A phenylalanine on a helix is the landmark of this binding site, which extends across neighbouring leucines and a valine into the surrounding loops. The target is a putative transcriptional regulator from Gammaproteobacteria, possibly just one domain of it, and the binder is a nanobody.

Target sequence: MDLGQRVARVKQQNIALKPKEFQLLLLLVQNQGRVFHRDELLNKIWGYEAFPSTRTVDNHILHLRQKLPSLNIETHRGVGYRLREEQK

Starting nanobody: QVQLQESGGGLVQAGGSLRLSCAASGNIGSILIMGWYRQAPGKERELVAGITNDGTTEYADSVKGRFTISRDNAKNTVYLQMNSLKPEDTAVYYCAVLVIRGGGRRLFYTYWGQGTQVTVSS

Modelled complex:
Amino acid sequence: MDLGQRVARVKQQNIALKPKEFQLLLLLVQNQGRVFHRDELLNKIWGYEAFPSTRTVDNHILHLRQKLPSLNIETHRGVGYRLREEQK
Amino acid sequence: QVQLQESGGGLVQAGGSLRLSCAASGNIGSILIMGWYRQAPGKERELVAGITNDGTTEYADSVKGRFTISRDNAKNTVYLQMNSLKPEDTAVYYCAVLVIRGGGRRLFYTYWGQGTQVTVSS
């Protein structure tokens, strides 16, 4: 079964970010090299009007990784995420 | 390597306008995202605006309605039109880009400009 390959090829041809994915990416870029706590990301991106959980953060990180597979987003277990500096 | 050159900063009176430009050059590949960030003295760097290659935009709440981001994909250039400027907008403004390159392999890299000063006097 090659369903996973078909999804990956479609994503490579159409890199479209949903608004919260874009906001999350822009925040990670803002402070590259900084570890953002999941609660911090939740607060900065979603605020408290919707009361989403930190699972929402994890799901958006997953979607960013799927859409931008070589982008170096690190998981810091029990803490959060950081985008490593990759300036060349 | 990718080089970013910001321009258009300067000194302006409150209520005035400035247009920032940032041109990308070098071994660019394709630019997925271009954006503007700013840092005032004693404050953390913050997002001002970002734009994707398909035209989706995001703005900081503090600049919505006053600032407009745009890009010219043929020139690999991003612009920030800043209207109704306030002293609170005083900061160094940085251009940032997320590029895709590597031919058949899609590799993602971020690059930053050196910054351009915007000073808004009251």
């Amino acid at each position: 079964m090659d369903l996973g390959q078909r999804v990956a090829r479609v994503k490579q041809q159409n890199i479209a970010l949903k608004p919260k994915e874009f906001q999350l990416l822009l925040l990670l870029v803002q402070n590259q090299g900084r570890v953002f706590h999941r609660d911090e990301l939740l607060n900065k991106i979603w605020g408290y009007e919707a009361f989403p959980s930190t699972r929402t953060v994890d799901n958006h990180i997953l979607h960013l990784r799927q859409k931008l597979p070589s982008l170096n987003i690190e998981t810091h277990r029990g803490v959060g995420y950081r985008l490593r500096e990759e300036q060349k | 390597q990718v080089q970013l050159q910001e321009s258009g900063g300067g000194l302006v009176q409150a209520g005035g306008s400035l247009r920032l430009s940032c041109a990308a050059s070098g071994n660019i590949g394709s630019i997925l995202i271009m954006g503007w960030y700013r840092q005032a003295p004693g404050k953390e760097r913050e997002l001002v605006a970002g734009i994707t290659n398909d035209g989706t935009t995001e703005y900081a709440d503090s600049v919505k309605g006053r600032f407009t981001i745009s890009r010219d994909n043929a020139k690999n250039t991003v612009y920030l039109q800043m209207n109704s400027l306030k002293p609170e907008d005083t900061a160094v403004y940085y251009c940032a880009v997320l590029v895709i390159r590597g031919g058949g392999r899609r590799l993602f890299y971020t690059y930053w400009g050196q910054g351009t000063q915007v000073t808004v006097s009251s």

Residues are numbered sequentially along each chain, not by an antibody scheme. All structures and outcomes here are computed rather than measured, so real binding may differ.

## Mutant 1

Problem: What happens on changing the binder's glycine 50 to isoleucine, threonine 52 to tyrosine and phenylalanine 108 to glutamine? In CDR2, Gly50 grazes target Phe22 and Leu26, and Thr52 rests on Phe22. In CDR3, Phe108 lies against target Ile15, Leu68, Ser70 and Leu71, its backbone hydrogen-bonded to Ser70.

Solution: The mutant is predicted to bind much more weakly than the starting design, and it has no reliable pose. Crowding near Phe22 or lost hydrophobic contact at 108 could be responsible.

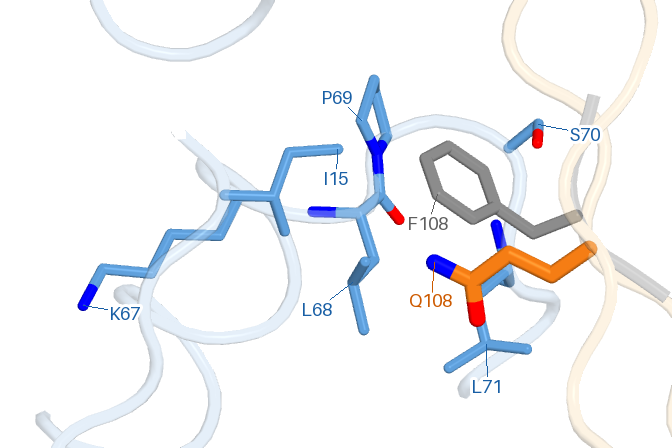
Phenylalanine 108 to glutamine, overlaid on the earlier pose, with the old side chain gray, the new one orange and target residues including Ile15, Leu68 and Leu71 blue. The close-ups each come from a single predicted structure, whose polar contacts are dashed; the discussion ignores those that don't recur across predictions.

## Mutant 2

Problem: Binder Asp54, in CDR2, only brushes target Ala16. What does changing aspartate 54 to glycine do?

Solution: The modelled interaction gets weaker, and the binder's placement becomes uncertain. So faint a contact hardly explains this, though glycine may make the loop too flexible.

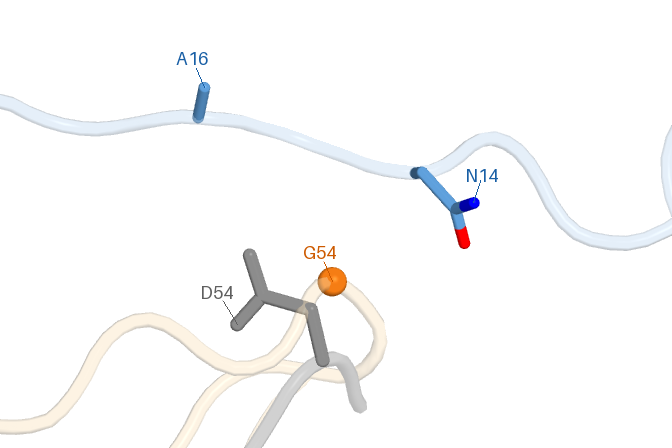
Aspartate 54 to glycine, near target Asn14 and Ala16.

## Mutant 3

Problem: What if aspartate 54 to glycine comes with phenylalanine 108 to tyrosine and threonine 110 to glutamine? Binder Asp54 skims target Ala16, Phe108 sits on the target's Leu68 patch, and Thr110, in CDR3, touches and hydrogen-bonds to target Gln32.

Solution: Together these are predicted to weaken binding, and no clear pose emerges. The glycine is unfavorable alone, so the other edits cannot be judged.

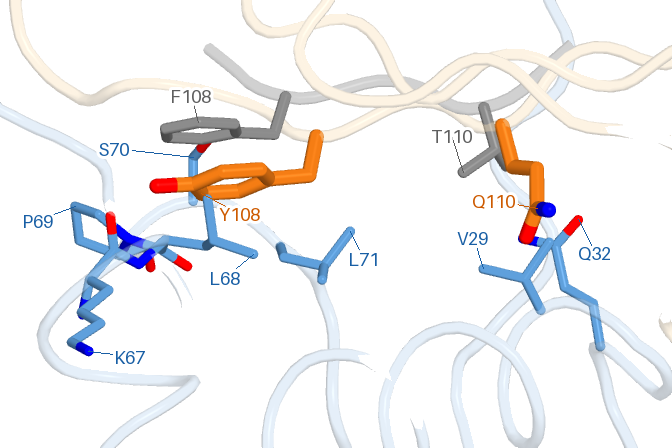
Phenylalanine 108 to tyrosine and threonine 110 to glutamine, overlaid near target Val29, Gln32 and Leu68.

## Mutant 4

Problem: Binder Gly50 lies just within reach of target Phe22 and Leu26. How does glycine 50 to serine fare?

Solution: The modelled interface deteriorates sharply, leaving no dependable pose. Serine is small, which suggests that there is almost no room for a side chain against this helix, or that the binder's backbone needs glycine here.

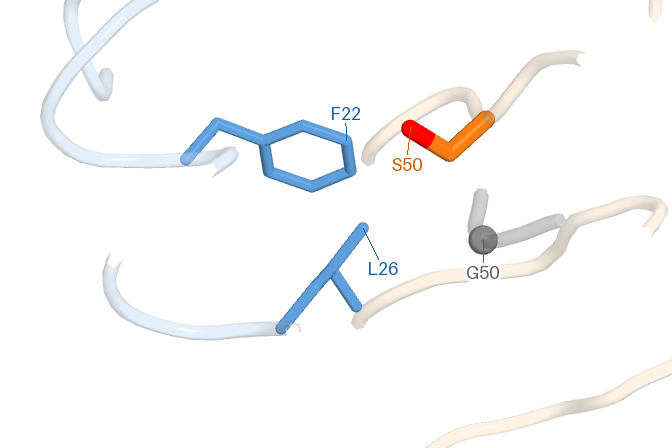
Glycine 50 to serine, facing target Phe22 and Leu26.

## Mutant 5

Problem: What follows from arginine 101 to tryptophan, phenylalanine 108 to isoleucine and threonine 110 to asparagine, all in CDR3? Binder Arg101 has no consistent partner, while Phe108 meets the target's Leu68 patch and Thr110 bonds to target Gln32.

Solution: Predicted binding weakens, and the pose is unresolved. Isoleucine may cover the patch less well than a ring, but none of these edits is tested alone.

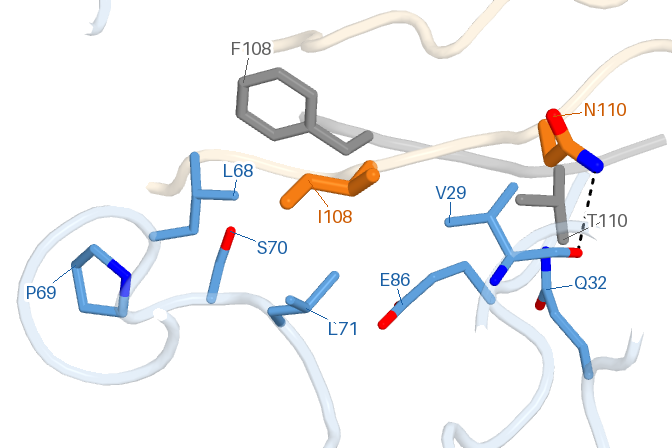
Phenylalanine 108 to isoleucine and threonine 110 to asparagine, near target Val29, Gln32 and Leu71.

## Mutant 6

Problem: Binder Gly50 grazes the target helix, the backbone of Arg106 in CDR3 bonds to target Ser70, and Thr110 bonds to target Gln32. What comes of glycine 50 to aspartate, arginine 106 to tryptophan and threonine 110 to isoleucine?

Solution: The modelled interaction gets much weaker, with no settled pose. Given the result with serine, a larger, charged group at position 50 is a plausible cause, though the other edits may contribute.

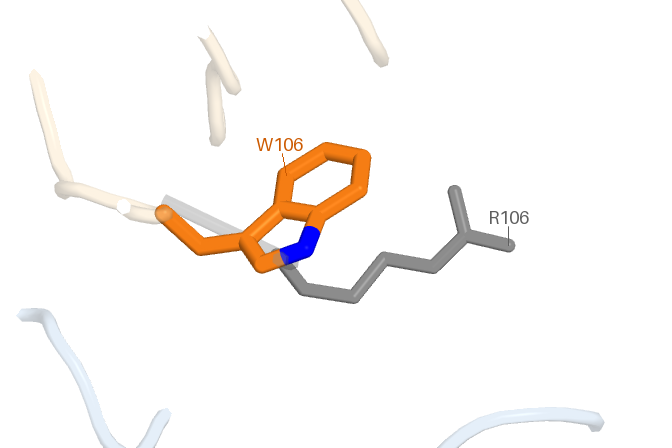
Arginine 106 to tryptophan, overlaid on the earlier pose, with no target residue near enough to draw.

## Mutant 7

Problem: Binder Thr110 leans on target Gln32 and hydrogen-bonds to it. What is the effect of threonine 110 to tyrosine?

Solution: This edit is predicted to weaken binding, and the new contacts are uncertain. The ring may be too bulky for the space beside Gln32.

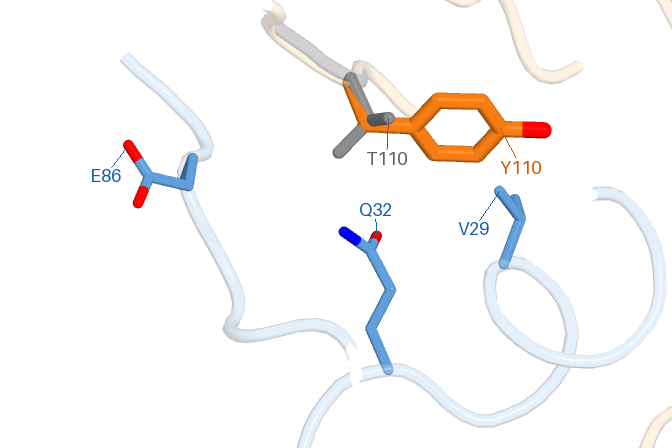
Threonine 110 to tyrosine, overlaid near target Val29, Gln32 and Glu86.

## Mutant 8

Problem: Binder Tyr109, in CDR3, lightly touches Glu86 and Lys88 in the target's tail. What does tyrosine 109 to histidine do?

Solution: Predicted binding is essentially unchanged, and the edit is not kept. His109 rests against target Lys88, and binder Glu58 gains contact with target Pro19, apparently without net benefit.

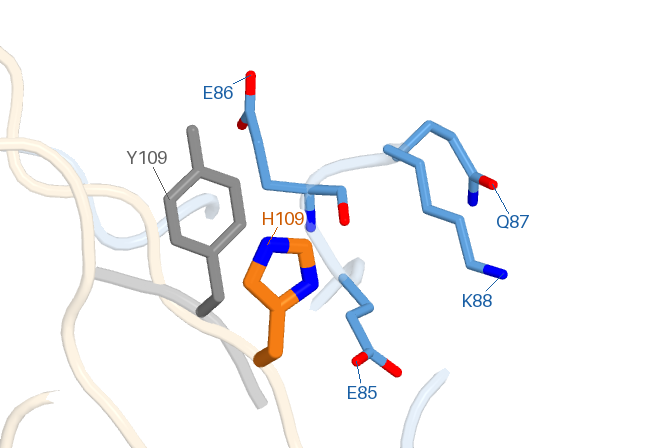
Tyrosine 109 to histidine, beside target Glu85, Glu86, Gln87 and Lys88.

## Mutant 9

Problem: Starting again from binder Tyr109 and its light contact with the target's tail, what about tyrosine 109 to glutamine?

Solution: The mutant is predicted to bind more weakly and cannot be placed reliably. Since histidine is tolerated, a flat ring may matter here, perhaps to support CDR3.

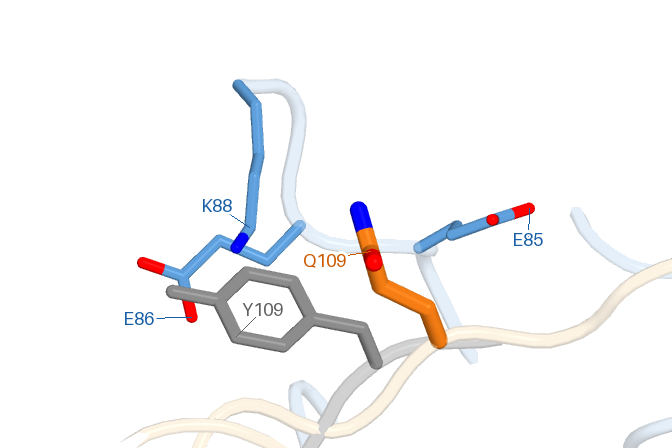
Tyrosine 109 to glutamine, near target Glu85, Glu86 and Lys88.

## Mutant 10

Problem: Binder Phe108 nestles among target Ile15, Leu68 and Leu71, with a backbone bond to Ser70. How does phenylalanine 108 to proline turn out?

Solution: The modelled interface deteriorates greatly, and no firm pose remains. Proline removes the aromatic ring and the backbone NH and restricts the loop's shape, any of which could matter.

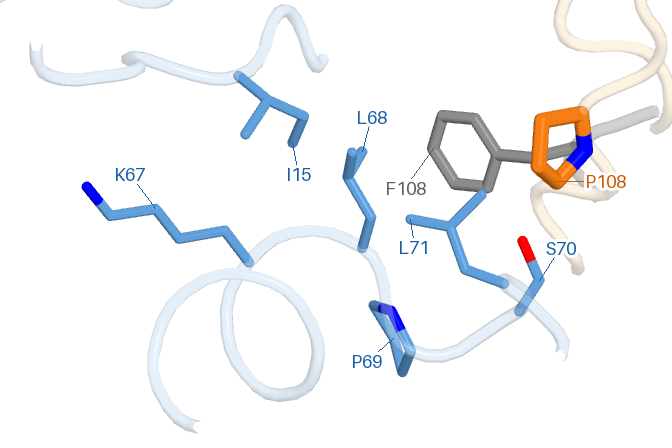
Phenylalanine 108 to proline, near target Ile15, Leu68, Ser70 and Leu71.

## Mutant 11

Problem: Binder Thr56, in CDR2, makes glancing contact with target Phe22. What results from threonine 56 to tyrosine?

Solution: The modelled interaction gets weaker and the pose is ill-defined. Aromatic rings can stack, but tyrosine may instead crowd CDR2 as it approaches Phe22.

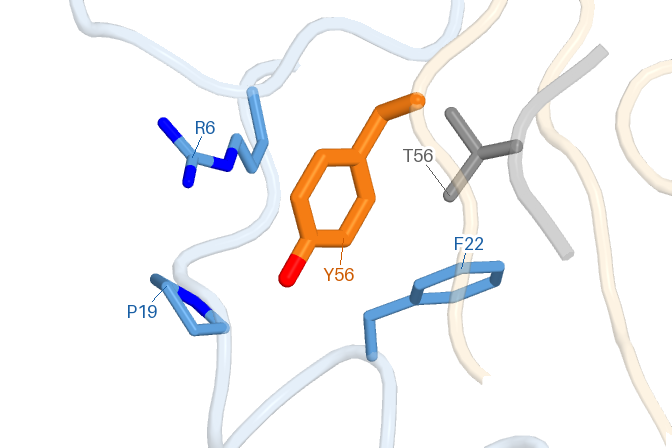
Threonine 56 to tyrosine, near target Arg6, Pro19 and Phe22.

## Mutant 12

Problem: What about aspartate 54 to arginine, glutamate 58 to aspartate and leucine 107 to glutamine? Binder Asp54 and Leu107 skim target Ala16 and Ser70, respectively. Binder Glu58, in CDR2, lies along target Phe22, Gln23 and Leu26 and hydrogen-bonds to Gln23.

Solution: The set is predicted to weaken binding greatly, with no trustworthy pose. The shorter aspartate may fail to reach Gln23, although its effect cannot be separated from the others.

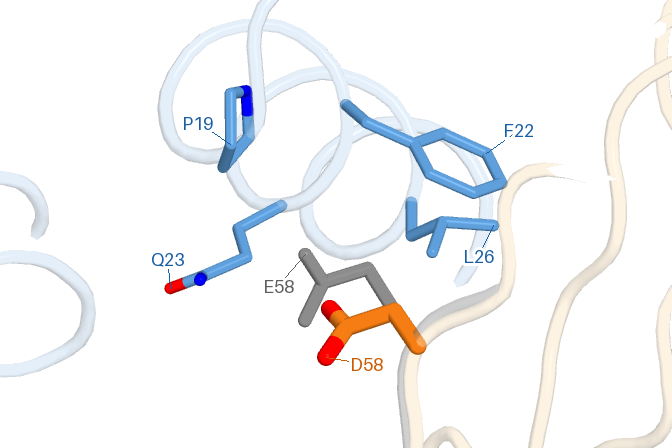
Glutamate 58 to aspartate, overlaid near target Phe22, Gln23 and Leu26.

## Mutant 13

Problem: Binder Thr110 has its hydrogen bond to target Gln32. What does threonine 110 to isoleucine do on its own?

Solution: It is predicted to strengthen binding, and this mutant replaces the starting nanobody as the best design so far. Ile110 sits against target Val29. A compact, branched hydrocarbon probably suits that valine well enough to outweigh the lost hydrogen bond. This also points to the other edits as the trouble in mutant 6.

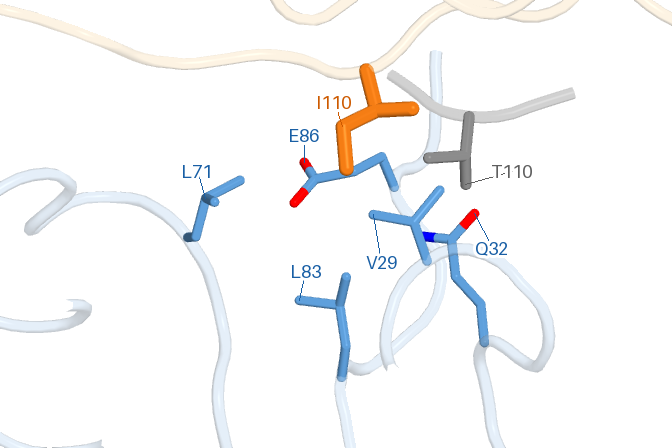
Threonine 110 to isoleucine, near target Val29, Gln32, Leu71 and Leu83.

## Mutant 14

Problem: With Ile110 carried forward, binder Phe108 touches target Ile15 and Leu68 through Leu71, keeping its backbone bond to Ser70. What follows from phenylalanine 108 to lysine?

Solution: The mutant is predicted to bind far more weakly than the best design so far and lacks a clear pose. In this arrangement, lysine would probably bring a charge into a hydrophobic patch.

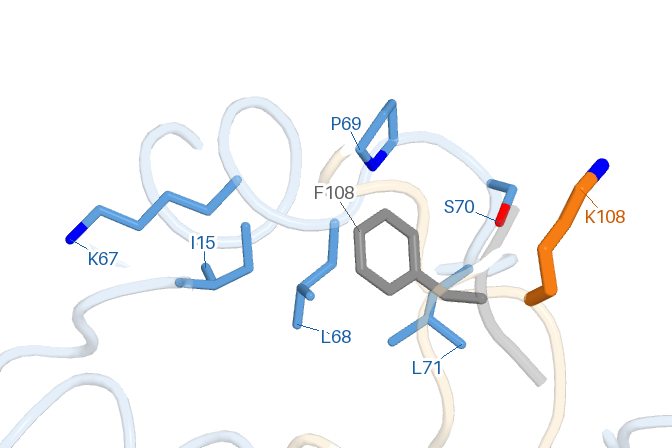
Phenylalanine 108 to lysine, overlaid near target Ile15, Leu68 and Leu71.

## Mutant 15

Problem: What if phenylalanine 108 to lysine comes with threonine 52 to leucine and threonine 56 to serine? Binder Phe108 occupies the target's Leu68 patch, while Thr52 rests on target Phe22 and Thr56 brushes it.

Solution: The modelled interface improves, and all three edits join Ile110 in the best design so far. The binder shifts position. Leu52 reaches target Leu17 as well as Phe22, Ser56 still brushes Phe22, and Lys108 now lies against target Glu85. Binder Leu32, Leu98 and Tyr109 gain contacts with target Leu68, Leu25 and Leu71, respectively.

Since lysine alone is unfavorable, one or both CDR2 edits make the difference. They may favor a pose in which lysine has an acidic neighbour and other side chains cover the vacated patch.

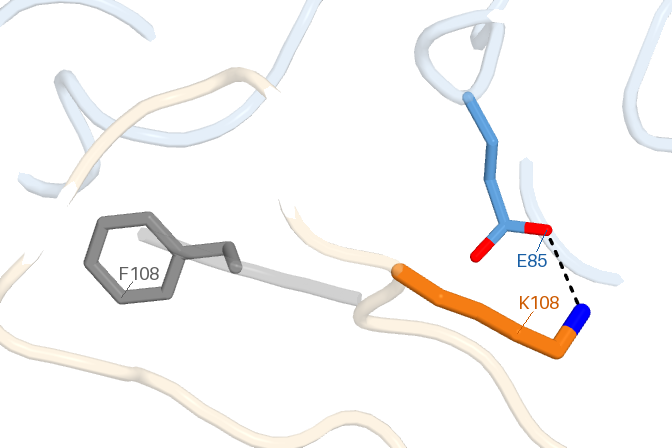
Phenylalanine 108 to lysine beside target Glu85, with the old binder laid onto the new pose.

## Mutant 16

Problem: What comes of leucine 52 to threonine, lysine 108 to tyrosine and isoleucine 110 to arginine? Binder Leu52 contacts target Leu17 and Phe22, and Lys108 meets target Glu85. Binder Ile110 now touches target Val29, Gln32 and Leu83, with a backbone bond to Glu85.

Solution: The modelled interaction gets much weaker, the pose is uncertain, and the edits are dropped. Losing hydrophobic contact at 52 and placing a charge beside Val29 are both plausible causes, but neither is isolated.

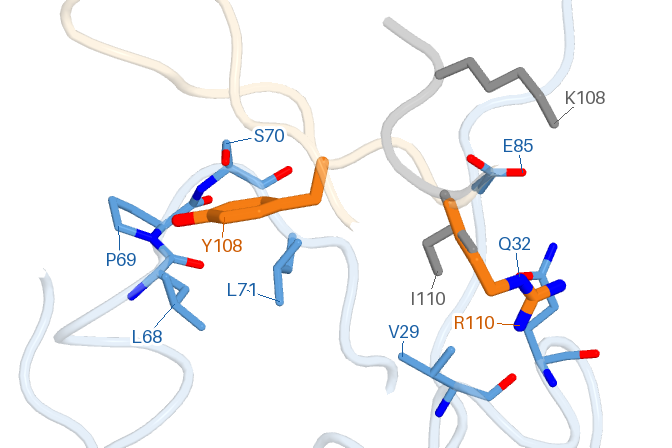
Isoleucine 110 to arginine and lysine 108 to tyrosine, overlaid near target Val29, Gln32, Leu71 and Glu85.

## Mutant 17

Problem: Binder Asn53, in CDR2, only just reaches target Asn14 and Ile15. How does asparagine 53 to histidine fare?

Solution: The mutant is predicted to bind more tightly and becomes the best design so far. His53 lies against target Gln13 and hydrogen-bonds to the backbone of Gln13 and Ile15. Its ring nitrogens seem well placed to bridge this loop. Elsewhere, binder Leu107 forms a backbone-to-backbone bond with target Gln87, and binder Tyr109 settles against target Glu86 and Gln87.

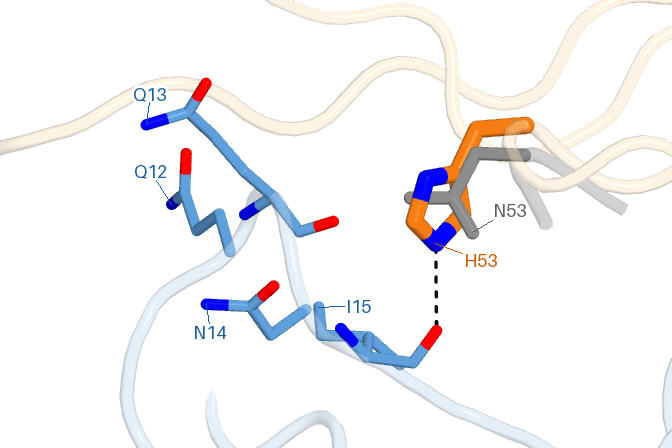
Asparagine 53 to histidine, beside target Gln12, Gln13, Asn14 and Ile15.

## Mutant 18

Problem: Binder Ile100, in CDR3, sits at the fringe of target Leu68 and Ser70. What does isoleucine 100 to glutamate do?

Solution: The modelled interface deteriorates severely, with no reliable pose, and the edit is not kept. The slight contacts do not explain so large an effect. A charge near Leu68 may be costly, or isoleucine may help shape CDR3.

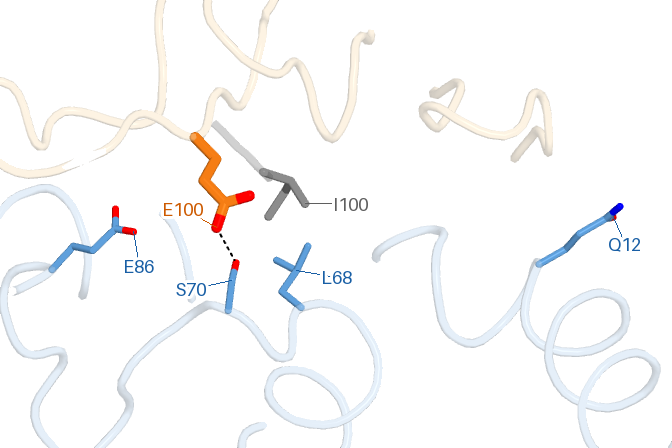
Isoleucine 100 to glutamate, near target Gln12, Leu68, Ser70 and Glu86.

## What the target wants

The best design overall is mutant 17, which is predicted to bind much more tightly than the start. It carries threonine 52 to leucine, asparagine 53 to histidine, threonine 56 to serine, phenylalanine 108 to lysine and threonine 110 to isoleucine.

Final nanobody: QVQLQESGGGLVQAGGSLRLSCAASGNIGSILIMGWYRQAPGKERELVAGILHDGSTEYADSVKGRFTISRDNAKNTVYLQMNSLKPEDTAVYYCAVLVIRGGGRRLKYIYWGQGTQVTVSS

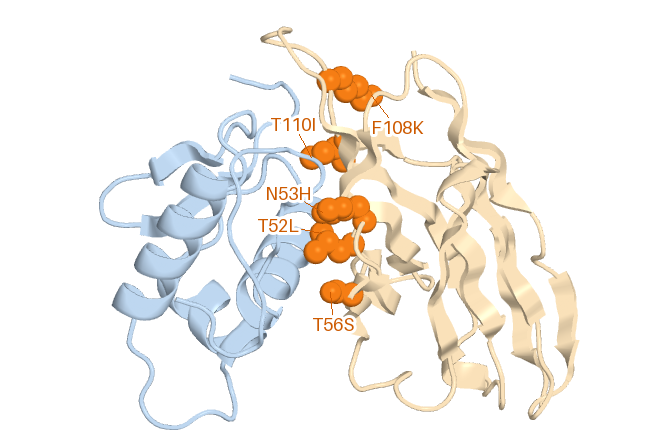
The whole final complex, with the target pale blue, the binder pale orange and side chains that differ from the start as orange spheres.

The predictions favor hydrophobic cover along the target helix: binder Ile33 and Leu52 on Phe22, Leu98 on Leu25, Leu47 on Leu26, and Tyr37, Ile110 and Trp112 on Val29. Hydrogen bonds surround this core, from binder Glu58 to target Gln23, from the framework backbone to target Gln30, and from His53 to the target's Gln13 loop. In CDR3, the Tyr109 ring lies against target Leu71 and the tail, while the backbone at 106 and 107 pairs with target Gln87.

They disfavor a side chain at binder position 50, tyrosine at 56 or 110, glycine at 54, glutamate at 100 and glutamine at 109. Position 108 depends on context: phenylalanine suits the original pose, and lysine is favored only alongside the CDR2 edits, in the shifted pose that sets it beside target Glu85.